The starting design was an antibody Fv modelled against a Roadblock/LAMTOR2 domain-containing protein from Paraburkholderia. All structures and binding effects described here were computed, not measured.

Target sequence: MTDDHNLAGDRAEQVPESLQTLAAYLERSLDAATSVVMMRHTTEVCTVYLGDPEGSREDLKQIGAISASLANGVLESTSSGVNLMQIRGQAYRFARSFTQVDGMAAVVFSTE

Starting design: VH: QVQLVQSGAEVKKPGSSVKVSCKASGYTFTDSAISWVRQAPGQGLEYLGYILVKYDFSNYNEKFKGRVTITADKSTSTAYMELSSLRSEDTAVYYCARSDWDFFYIDSIDVWGQGTMVTVSS VL: DVVMTQSPLSLPVTLGQPASISCRSSQSLLQSDGENYLNWFQQRPGQSPRRLIYKGSNRDSGVPDRFSGSGSGTDFTLKISRVEAEDVGVYYCMQDLKNLYTFGQGTKLEIK

Predicted starting complex, target first:
Amino acid sequence: MTDDHNLAGDRAEQVPESLQTLAAYLERSLDAATSVVMMRHTTEVCTVYLGDPEGSREDLKQIGAISASLANGVLESTSSGVNLMQIRGQAYRFARSFTQVDGMAAVVFSTE
Amino acid sequence: QVQLVQSGAEVKKPGSSVKVSCKASGYTFTDSAISWVRQAPGQGLEYLGYILVKYDFSNYNEKFKGRVTITADKSTSTAYMELSSLRSEDTAVYYCARSDWDFFYIDSIDVWGQGTMVTVSS
Amino acid sequence: DVVMTQSPLSLPVTLGQPASISCRSSQSLLQSDGENYLNWFQQRPGQSPRRLIYKGSNRDSGVPDRFSGSGSGTDFTLKISRVEAEDVGVYYCMQDLKNLYTFGQGTKLEIK
Repeated sequence: MTDDHNLAGDRAEQVPESLQTLAAYLERSLDAATSVVMMRHTTEVCTVYLGDPEGSREDLKQIGAISASLANGVLESTSSGVNLMQIRGQAYRFARSFTQVDGMAAVVFSTE
Repeated sequence: QVQLVQSGAEVKKPGSSVKVSCKASGYTFTDSAISWVRQAPGQGLEYLGYILVKYDFSNYNEKFKGRVTITADKSTSTAYMELSSLRSEDTAVYYCARSDWDFFYIDSIDVWGQGTMVTVSS
Repeated sequence: DVVMTQSPLSLPVTLGQPASISCRSSQSLLQSDGENYLNWFQQRPGQSPRRLIYKGSNRDSGVPDRFSGSGSGTDFTLKISRVEAEDVGVYYCMQDLKNLYTFGQGTKLEIK
């Protein structure tokens, strides 16, 4: 009987898994005062890093991996530039941008 | 069915610029990456860079950084490659090529344009 | 970045005989998904390149089964079991491990 979702509320049941995943990583980036960087690892897996995308690849600390489908869902639920949204009752403000890291396209989520 | 049709051959003087077009048909243009590859006479293939059409994000081979610009016009399903400060060694056939692209995954090149000969001579 | 080296650069072959082309990469193209990010292209005289093999060993649609790709990691081979007149052209390996692709130098196949 420790369901953290508000079952009477429609917010938790309607929040896409992709946004819940992004929120968890954004919390990590706030704690580390840096950015979330997502990059392709394989055709089906993307790796998630914390760090400065303008640094070298070795300066990025891998903190997770997600499916390519889930990463695509993050893109479908966000816009380039500044995003302001609520996820499970918490407000998030972040910028989404694209860059290159070591010959690979990367998406960057920066809290400001 | 999937086609990439490029603009016609060009003759340019050293120091000028060239802009080659690549019109796509037979698929959803925004779902693709468009690569640009060149081939000097009698030489191999050299990769210039690509654009992720959906996100208007371009990336370039370091060798050409500062001289090449790759763009796309979603309304006309057309990609462009512009090369500036032309030199005689830029004489080559320039190809556009398509990969299927889903965010975070760029498939291998599966369709090539017919090529555009660019000749740089004084 | 990822350097691709082909051998031989010129390959004269008698009709009906086998042909073999080697490609080596400066770093492993084998990812944790078990796939090799290596492709083979054929360019017939006066034509655009055509993909033959993707992911190391998968024949593209419409490619005759006399073409096969093998190898893993840093060493790859394209084989033609019985060379036909239409096989004349230049063959390139290409890595797609990084989004900025690189090609081998090409192997020119000629009929003796």

H: and L: mark the binder's heavy and light chains, unprefixed residues belong to the target, and numbering is sequential along each chain.

The heavy chain covered a largely hydrophobic surface: H:Y55, H:F57 and H:F103 gathered around F98, while H:F104 reached M38 and A71. The light chain made more polar contacts, with CDR-L1 along H41 to T43 and CDR-L3 at R40 and D102 to A105. This design was the initial reference, the running best on which each candidate was built and against which it was judged.

The first candidate was L:L97I + L:Y101H. The backbone of L:L97 hydrogen-bonded to R40, and L:Y101 had no consistent target contact. Predicted affinity decreased sharply, and the binder could not be placed reliably. Either substitution may have disturbed the shape of CDR-L3.

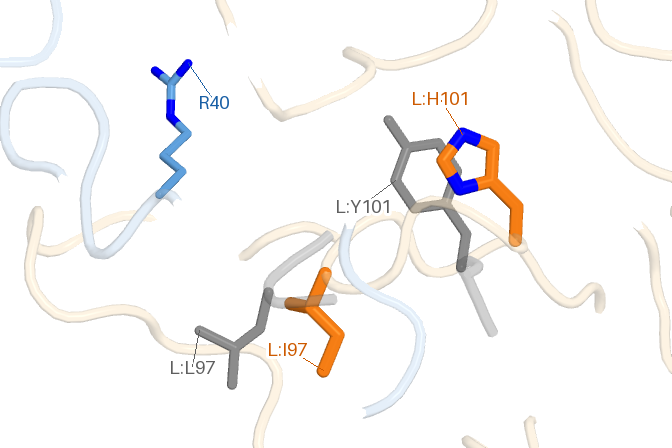
L:L97I + L:Y101H near R40, with old side chains in gray, new ones in orange and target residues in blue. Dashes in these pictures mark polar contacts in a single prediction; the text goes by what most predictions agree on, which may be fewer bonds.

In H:F57A + L:S32G, the original CDR-H2 phenylalanine lay against F98, T99 and A105, and the CDR-L1 serine hydrogen-bonded to H41. The predicted effect was negative. Alanine reached only F98, and glycine made no lasting contact. Reduced nonpolar burial, the missing hydrogen bond or both could have been responsible.

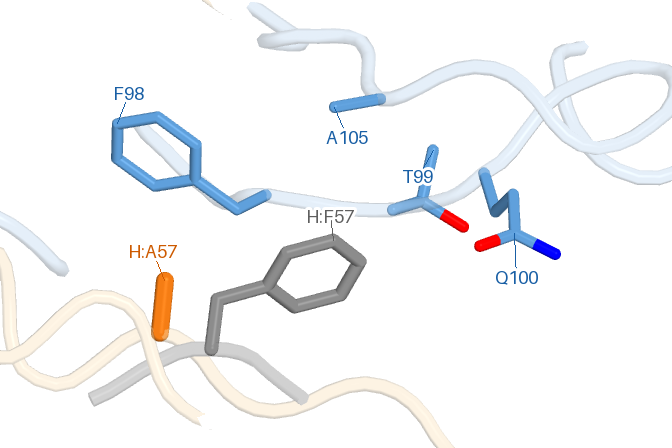
H:F57A beside F98, T99, Q100 and A105.

H:F103D + L:L100Y replaced a CDR-H3 ring resting on L75, F98 and V107, and a CDR-L3 leucine that grazed Q100 and G103. The pair was predicted to be very harmful. No dependable binding arrangement emerged. Burying a carboxylate among hydrophobic residues was probably costly, though the bulkier tyrosine may have contributed.

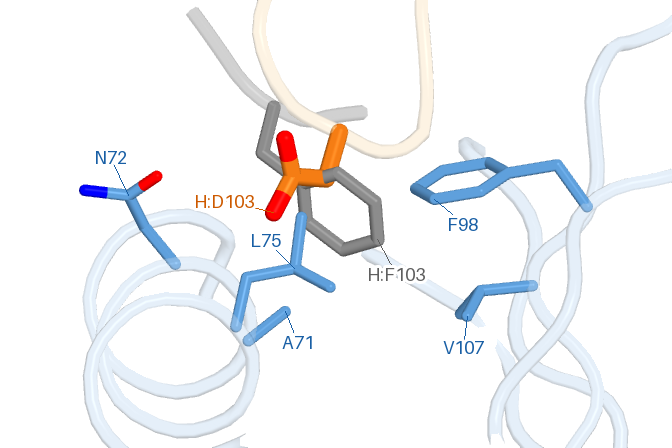
H:F103D laid onto the reference pose, among A71, N72, L75, F98 and V107.

L:D33I + L:L97V changed the CDR-L1 aspartate touching T42 and the leucine whose backbone bonded to R40. The combination was predicted to be harmless but offered no gain, so the reference stayed. Both contacts survived, suggesting that neither required the original side chain. Elsewhere, L:K98 gained contact with G103, while H:F57 lost A105 and L:Q31 lost its bond to H41.

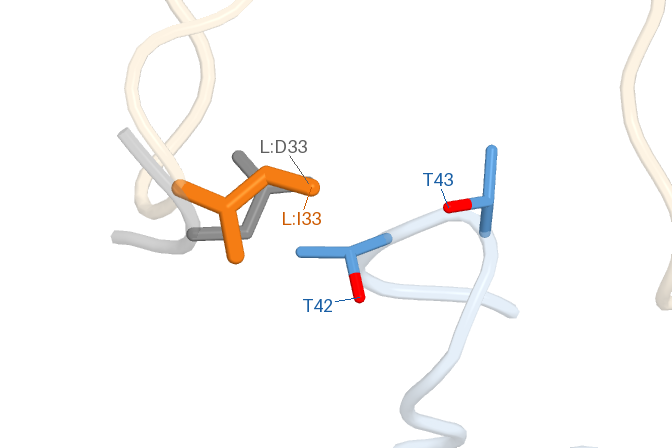
L:D33I next to T42 and T43.

H:D102F replaced a CDR-H3 aspartate that only brushed N72. Predicted affinity increased, and the candidate became the reference. The phenylalanine had no consistent target partner, so direct contacts did not explain the gain. Removing a charge beside H:F103 and H:F104 may have helped the loop settle against the target.

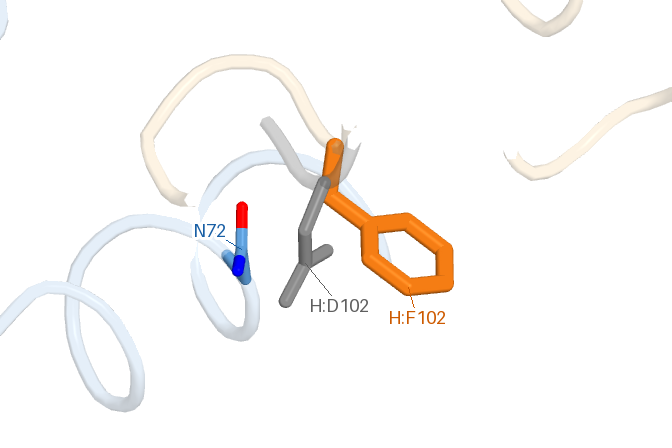
H:D102F near N72.

H:F57E + H:S108V altered the ring lying on F98, T99 and A105, along with a CDR-H3 serine that had no regular target contact. The predicted effect was strongly negative. Glutamate kept only F98, and valine found no partner. A charged side chain seemed a poor cover for this strand surface, although its effect was not isolated.

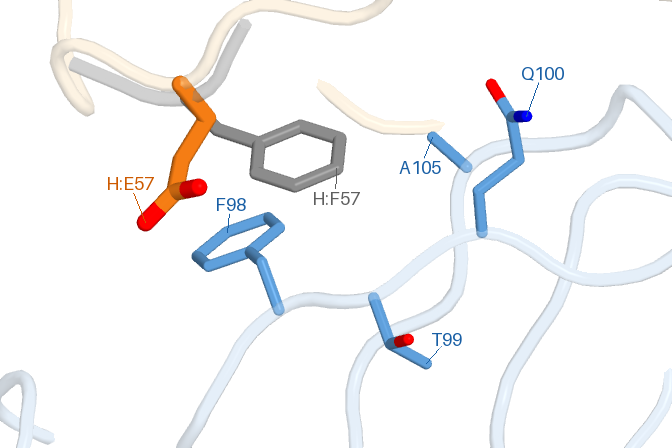
H:F57E with F98, T99, Q100 and A105.

H:I109P changed a residue near the base of CDR-H3 that did not consistently touch the target. It was predicted to be harmful. Proline added no contact, and H:F104 lost its packing against M38. Proline restricts the backbone and lacks an amide hydrogen, so it may have shifted the loop tip from a distance.

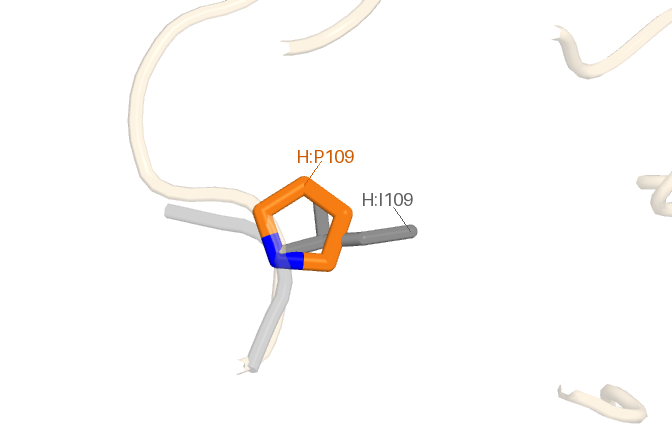
H:I109P, with no target residue close enough to be drawn.

H:F103Y + H:F104Y added a hydroxyl to each of two adjacent rings. In the reference, H:F103 touched L75, F98 and A105 to V107, while H:F104 sat among M38 to R40, C46, A71, N72, L75 and V107. Predicted affinity decreased greatly. H:Y103 moved to R40, A68 and N72, and H:Y104 gained F98 but left M38, M39 and N72. New backbone bonds from H:F102 and H:Y103 to R40 appeared, while CDR-L1 lost its bonds to H41. The hydroxyls probably resisted burial and rearranged the interface.

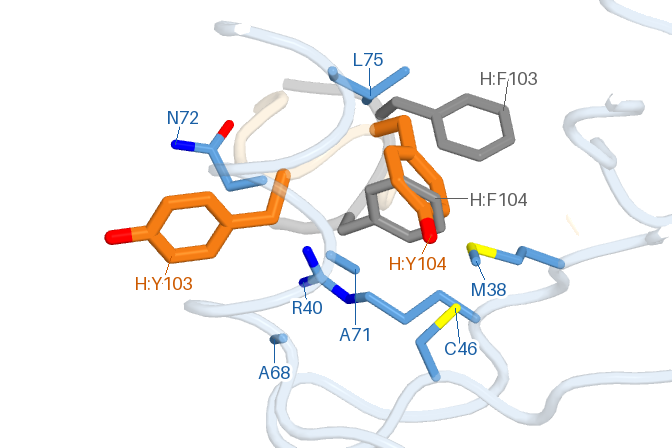
H:F103Y + H:F104Y near M38, R40, A68, N72 and L75, with the old binder laid onto the new pose.

L:Q31D shortened and charged a CDR-L1 side chain that hydrogen-bonded to the H41 backbone. The predicted effect was negative. Aspartate bonded to T43 instead, and L:Y37 and L:K98 lost their bonds to the backbones of T43 and D102, respectively, although H:N59 gained one to Q100. The aspartate may have competed with L:Y37 for its partner.

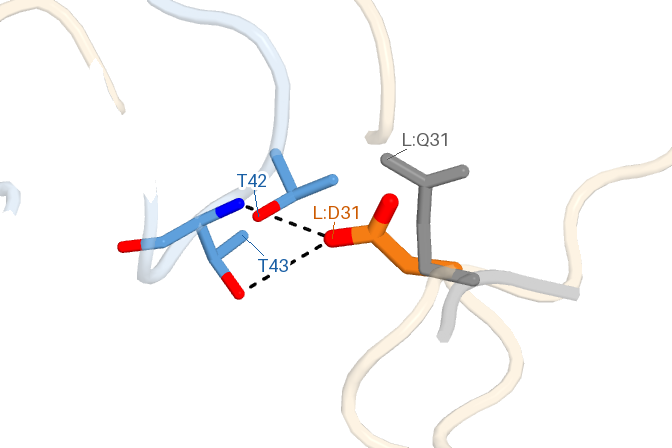
L:Q31D beside T42 and T43, with the old binder laid onto the new pose.

H:L52I + H:F57E lay within CDR-H2, where the leucine skimmed A105 and the phenylalanine covered F98, T99 and A105. A large decrease in predicted affinity followed. Isoleucine made no lasting contact, and glutamate again held only F98. H:F103 gained C46 and A71, while H:F104 traded A71 and L75 for A105, suggesting that CDR-H2 helped position the CDR-H3 rings.

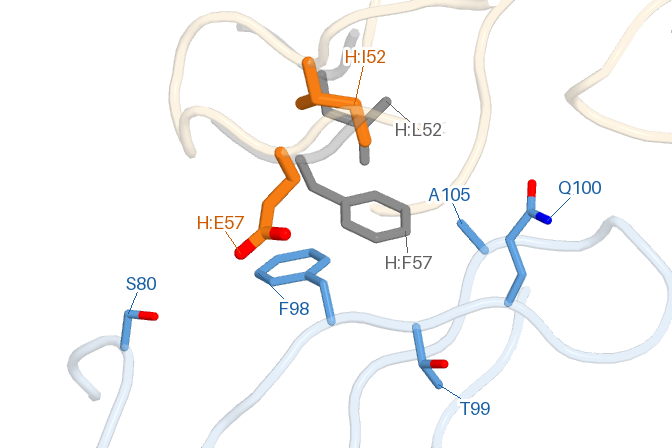
H:L52I + H:F57E with S80, F98, T99, Q100 and A105.

H:F57E + L:Y37F paired the same glutamate substitution with a change to the CDR-L1 tyrosine that leaned on T43 and bonded to its backbone. This was predicted to be very harmful. H:E57 retained only F98, and L:F37, lacking the hydroxyl, lay against R40 instead. CDR-L3 also lost a backbone bond to G103. Losses on both chains probably added up.

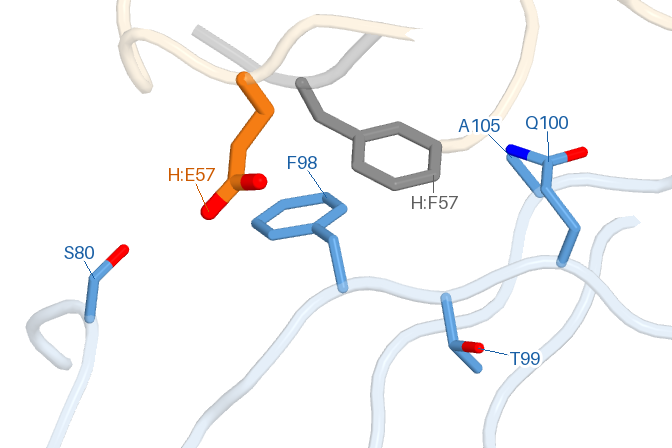
H:F57E near S80, F98, T99, Q100 and A105.

H:F104E replaced the ring surrounded by M38, C46, A71, L75, V107 and their neighbours. Predicted affinity decreased steeply, and the complex could not be modelled with confidence. Even with R40 nearby as a possible salt-bridge partner, the site appeared too hydrophobic for a carboxylate.

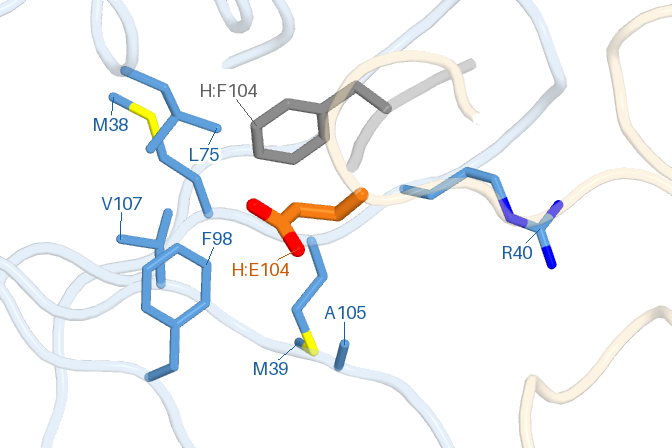
H:F104E laid onto the reference pose, near M38, R40, L75, F98 and V107.

H:N59S + H:I106E changed a CDR-H2 asparagine that touched Q100 without a hydrogen bond in the reference, and a CDR-H3 isoleucine with no regular partner. The pair was predicted to be helpful and joined H:D102F in the reference. Serine hydrogen-bonded to Q100, L:L100 now packed against that residue too, and glutamate made no consistent contact. The smaller serine may have let Q100 fit more closely, but H:I106E could also have contributed.

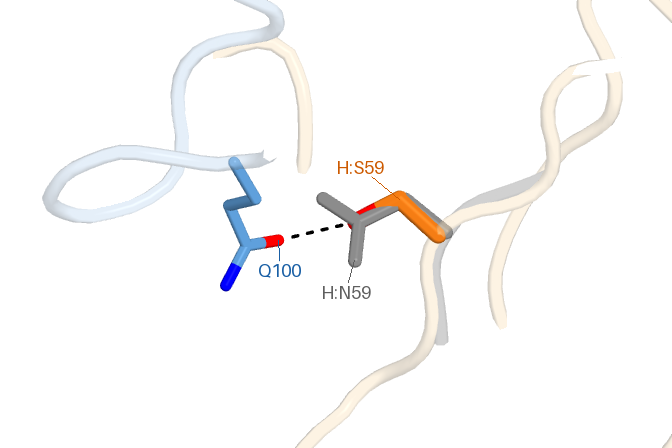
H:N59S beside Q100.

H:S32Y + H:S59N replaced a CDR-H1 serine without a settled target contact and the serine bonded to Q100. Predicted affinity decreased. Tyrosine found no partner, asparagine touched Q100 without bonding, and L:L100 lost its packing there. The looser fit around Q100 was a plausible cause.

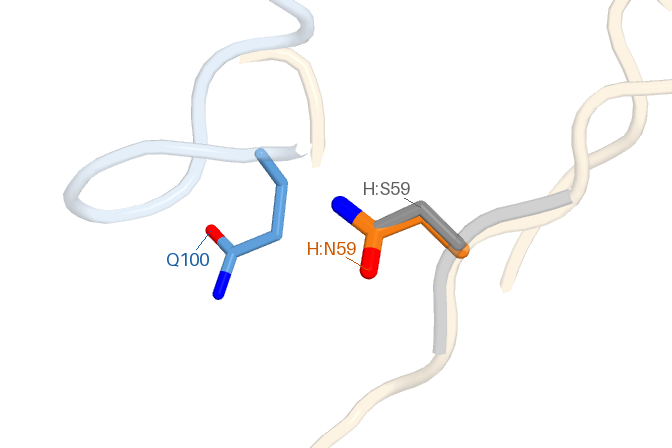
H:S59N next to Q100.

H:S58A + H:S59N changed adjacent CDR-H2 serines, of which only H:S59 engaged the target, at Q100. The predicted effect was negative. Alanine added no contact, and Q100 again lost both the hydrogen bond and the packing from L:L100. The repetition supported a preference for H:S59, although neither reversal was tested alone.

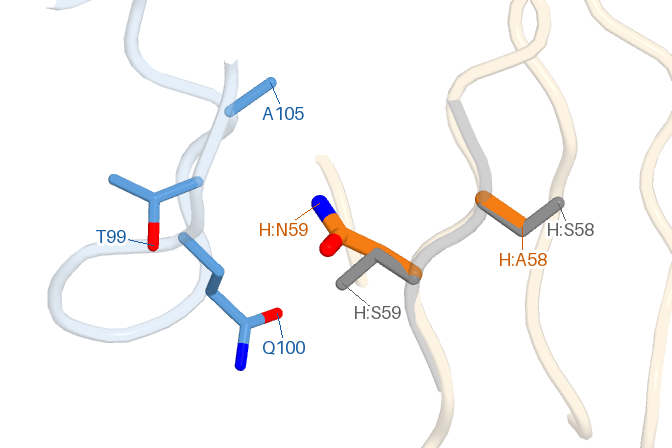
H:S58A + H:S59N with T99, Q100 and A105.

L:Q31D + L:L97I altered the glutamine bonded to the H41 backbone and the leucine whose own backbone bonded to R40. Together they were predicted to be very harmful. Isoleucine kept its backbone bond and aspartate formed a salt bridge with R40, but the H41 bond disappeared, as did the packing of L:Y37 against T43. The new charge pair apparently could not make up for disturbing CDR-L1, and the isoleucine's share remained unclear.

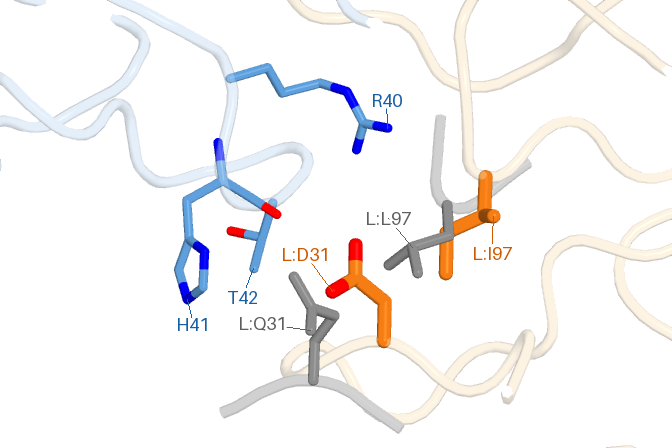
L:Q31D + L:L97I near R40, H41 and T42.

The best design overall carried H:N59S + H:D102F + H:I106E. Its predicted binding was much better than that of the starting design, and its interface was modelled with confidence.

Final design: VH: QVQLVQSGAEVKKPGSSVKVSCKASGYTFTDSAISWVRQAPGQGLEYLGYILVKYDFSSYNEKFKGRVTITADKSTSTAYMELSSLRSEDTAVYYCARSDWFFFYEDSIDVWGQGTMVTVSS VL: DVVMTQSPLSLPVTLGQPASISCRSSQSLLQSDGENYLNWFQQRPGQSPRRLIYKGSNRDSGVPDRFSGSGSGTDFTLKISRVEAEDVGVYYCMQDLKNLYTFGQGTKLEIK

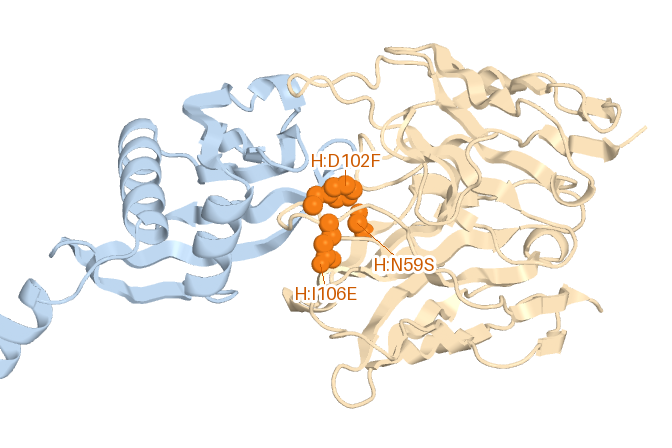
The whole final complex, with the target in pale blue, the binder in pale orange and the side chains changed from the start as orange spheres.

Against this target, the predictions favored aromatic, uncharged side chains over the surface around L75, F98 and V107. H:F57, H:F103 and H:F104 fared best as phenylalanines, alongside the untested H:Y55, although H:F104 packed only against N72 in the final model. They also favored a small hydrogen-bonding residue, H:S59, facing Q100, introduced together with H:E106, and H:F102 over aspartate despite its lack of direct contact.

On the light chain, the favored designs kept the hydrogen-bonding side chains L:Q31, L:S32 and L:Y37 at H41 and T43, the positive L:K98 at D102, and the CDR-L3 backbone bonds to R40 and G103. L:D33I + L:L97V was tolerated, whereas both candidates containing L:L97I fared poorly. The predictions argued against shrinking or adding polarity to the contacting phenylalanines, putting proline at the base of CDR-H3, and trading L:Q31 for aspartate, even when a salt bridge resulted.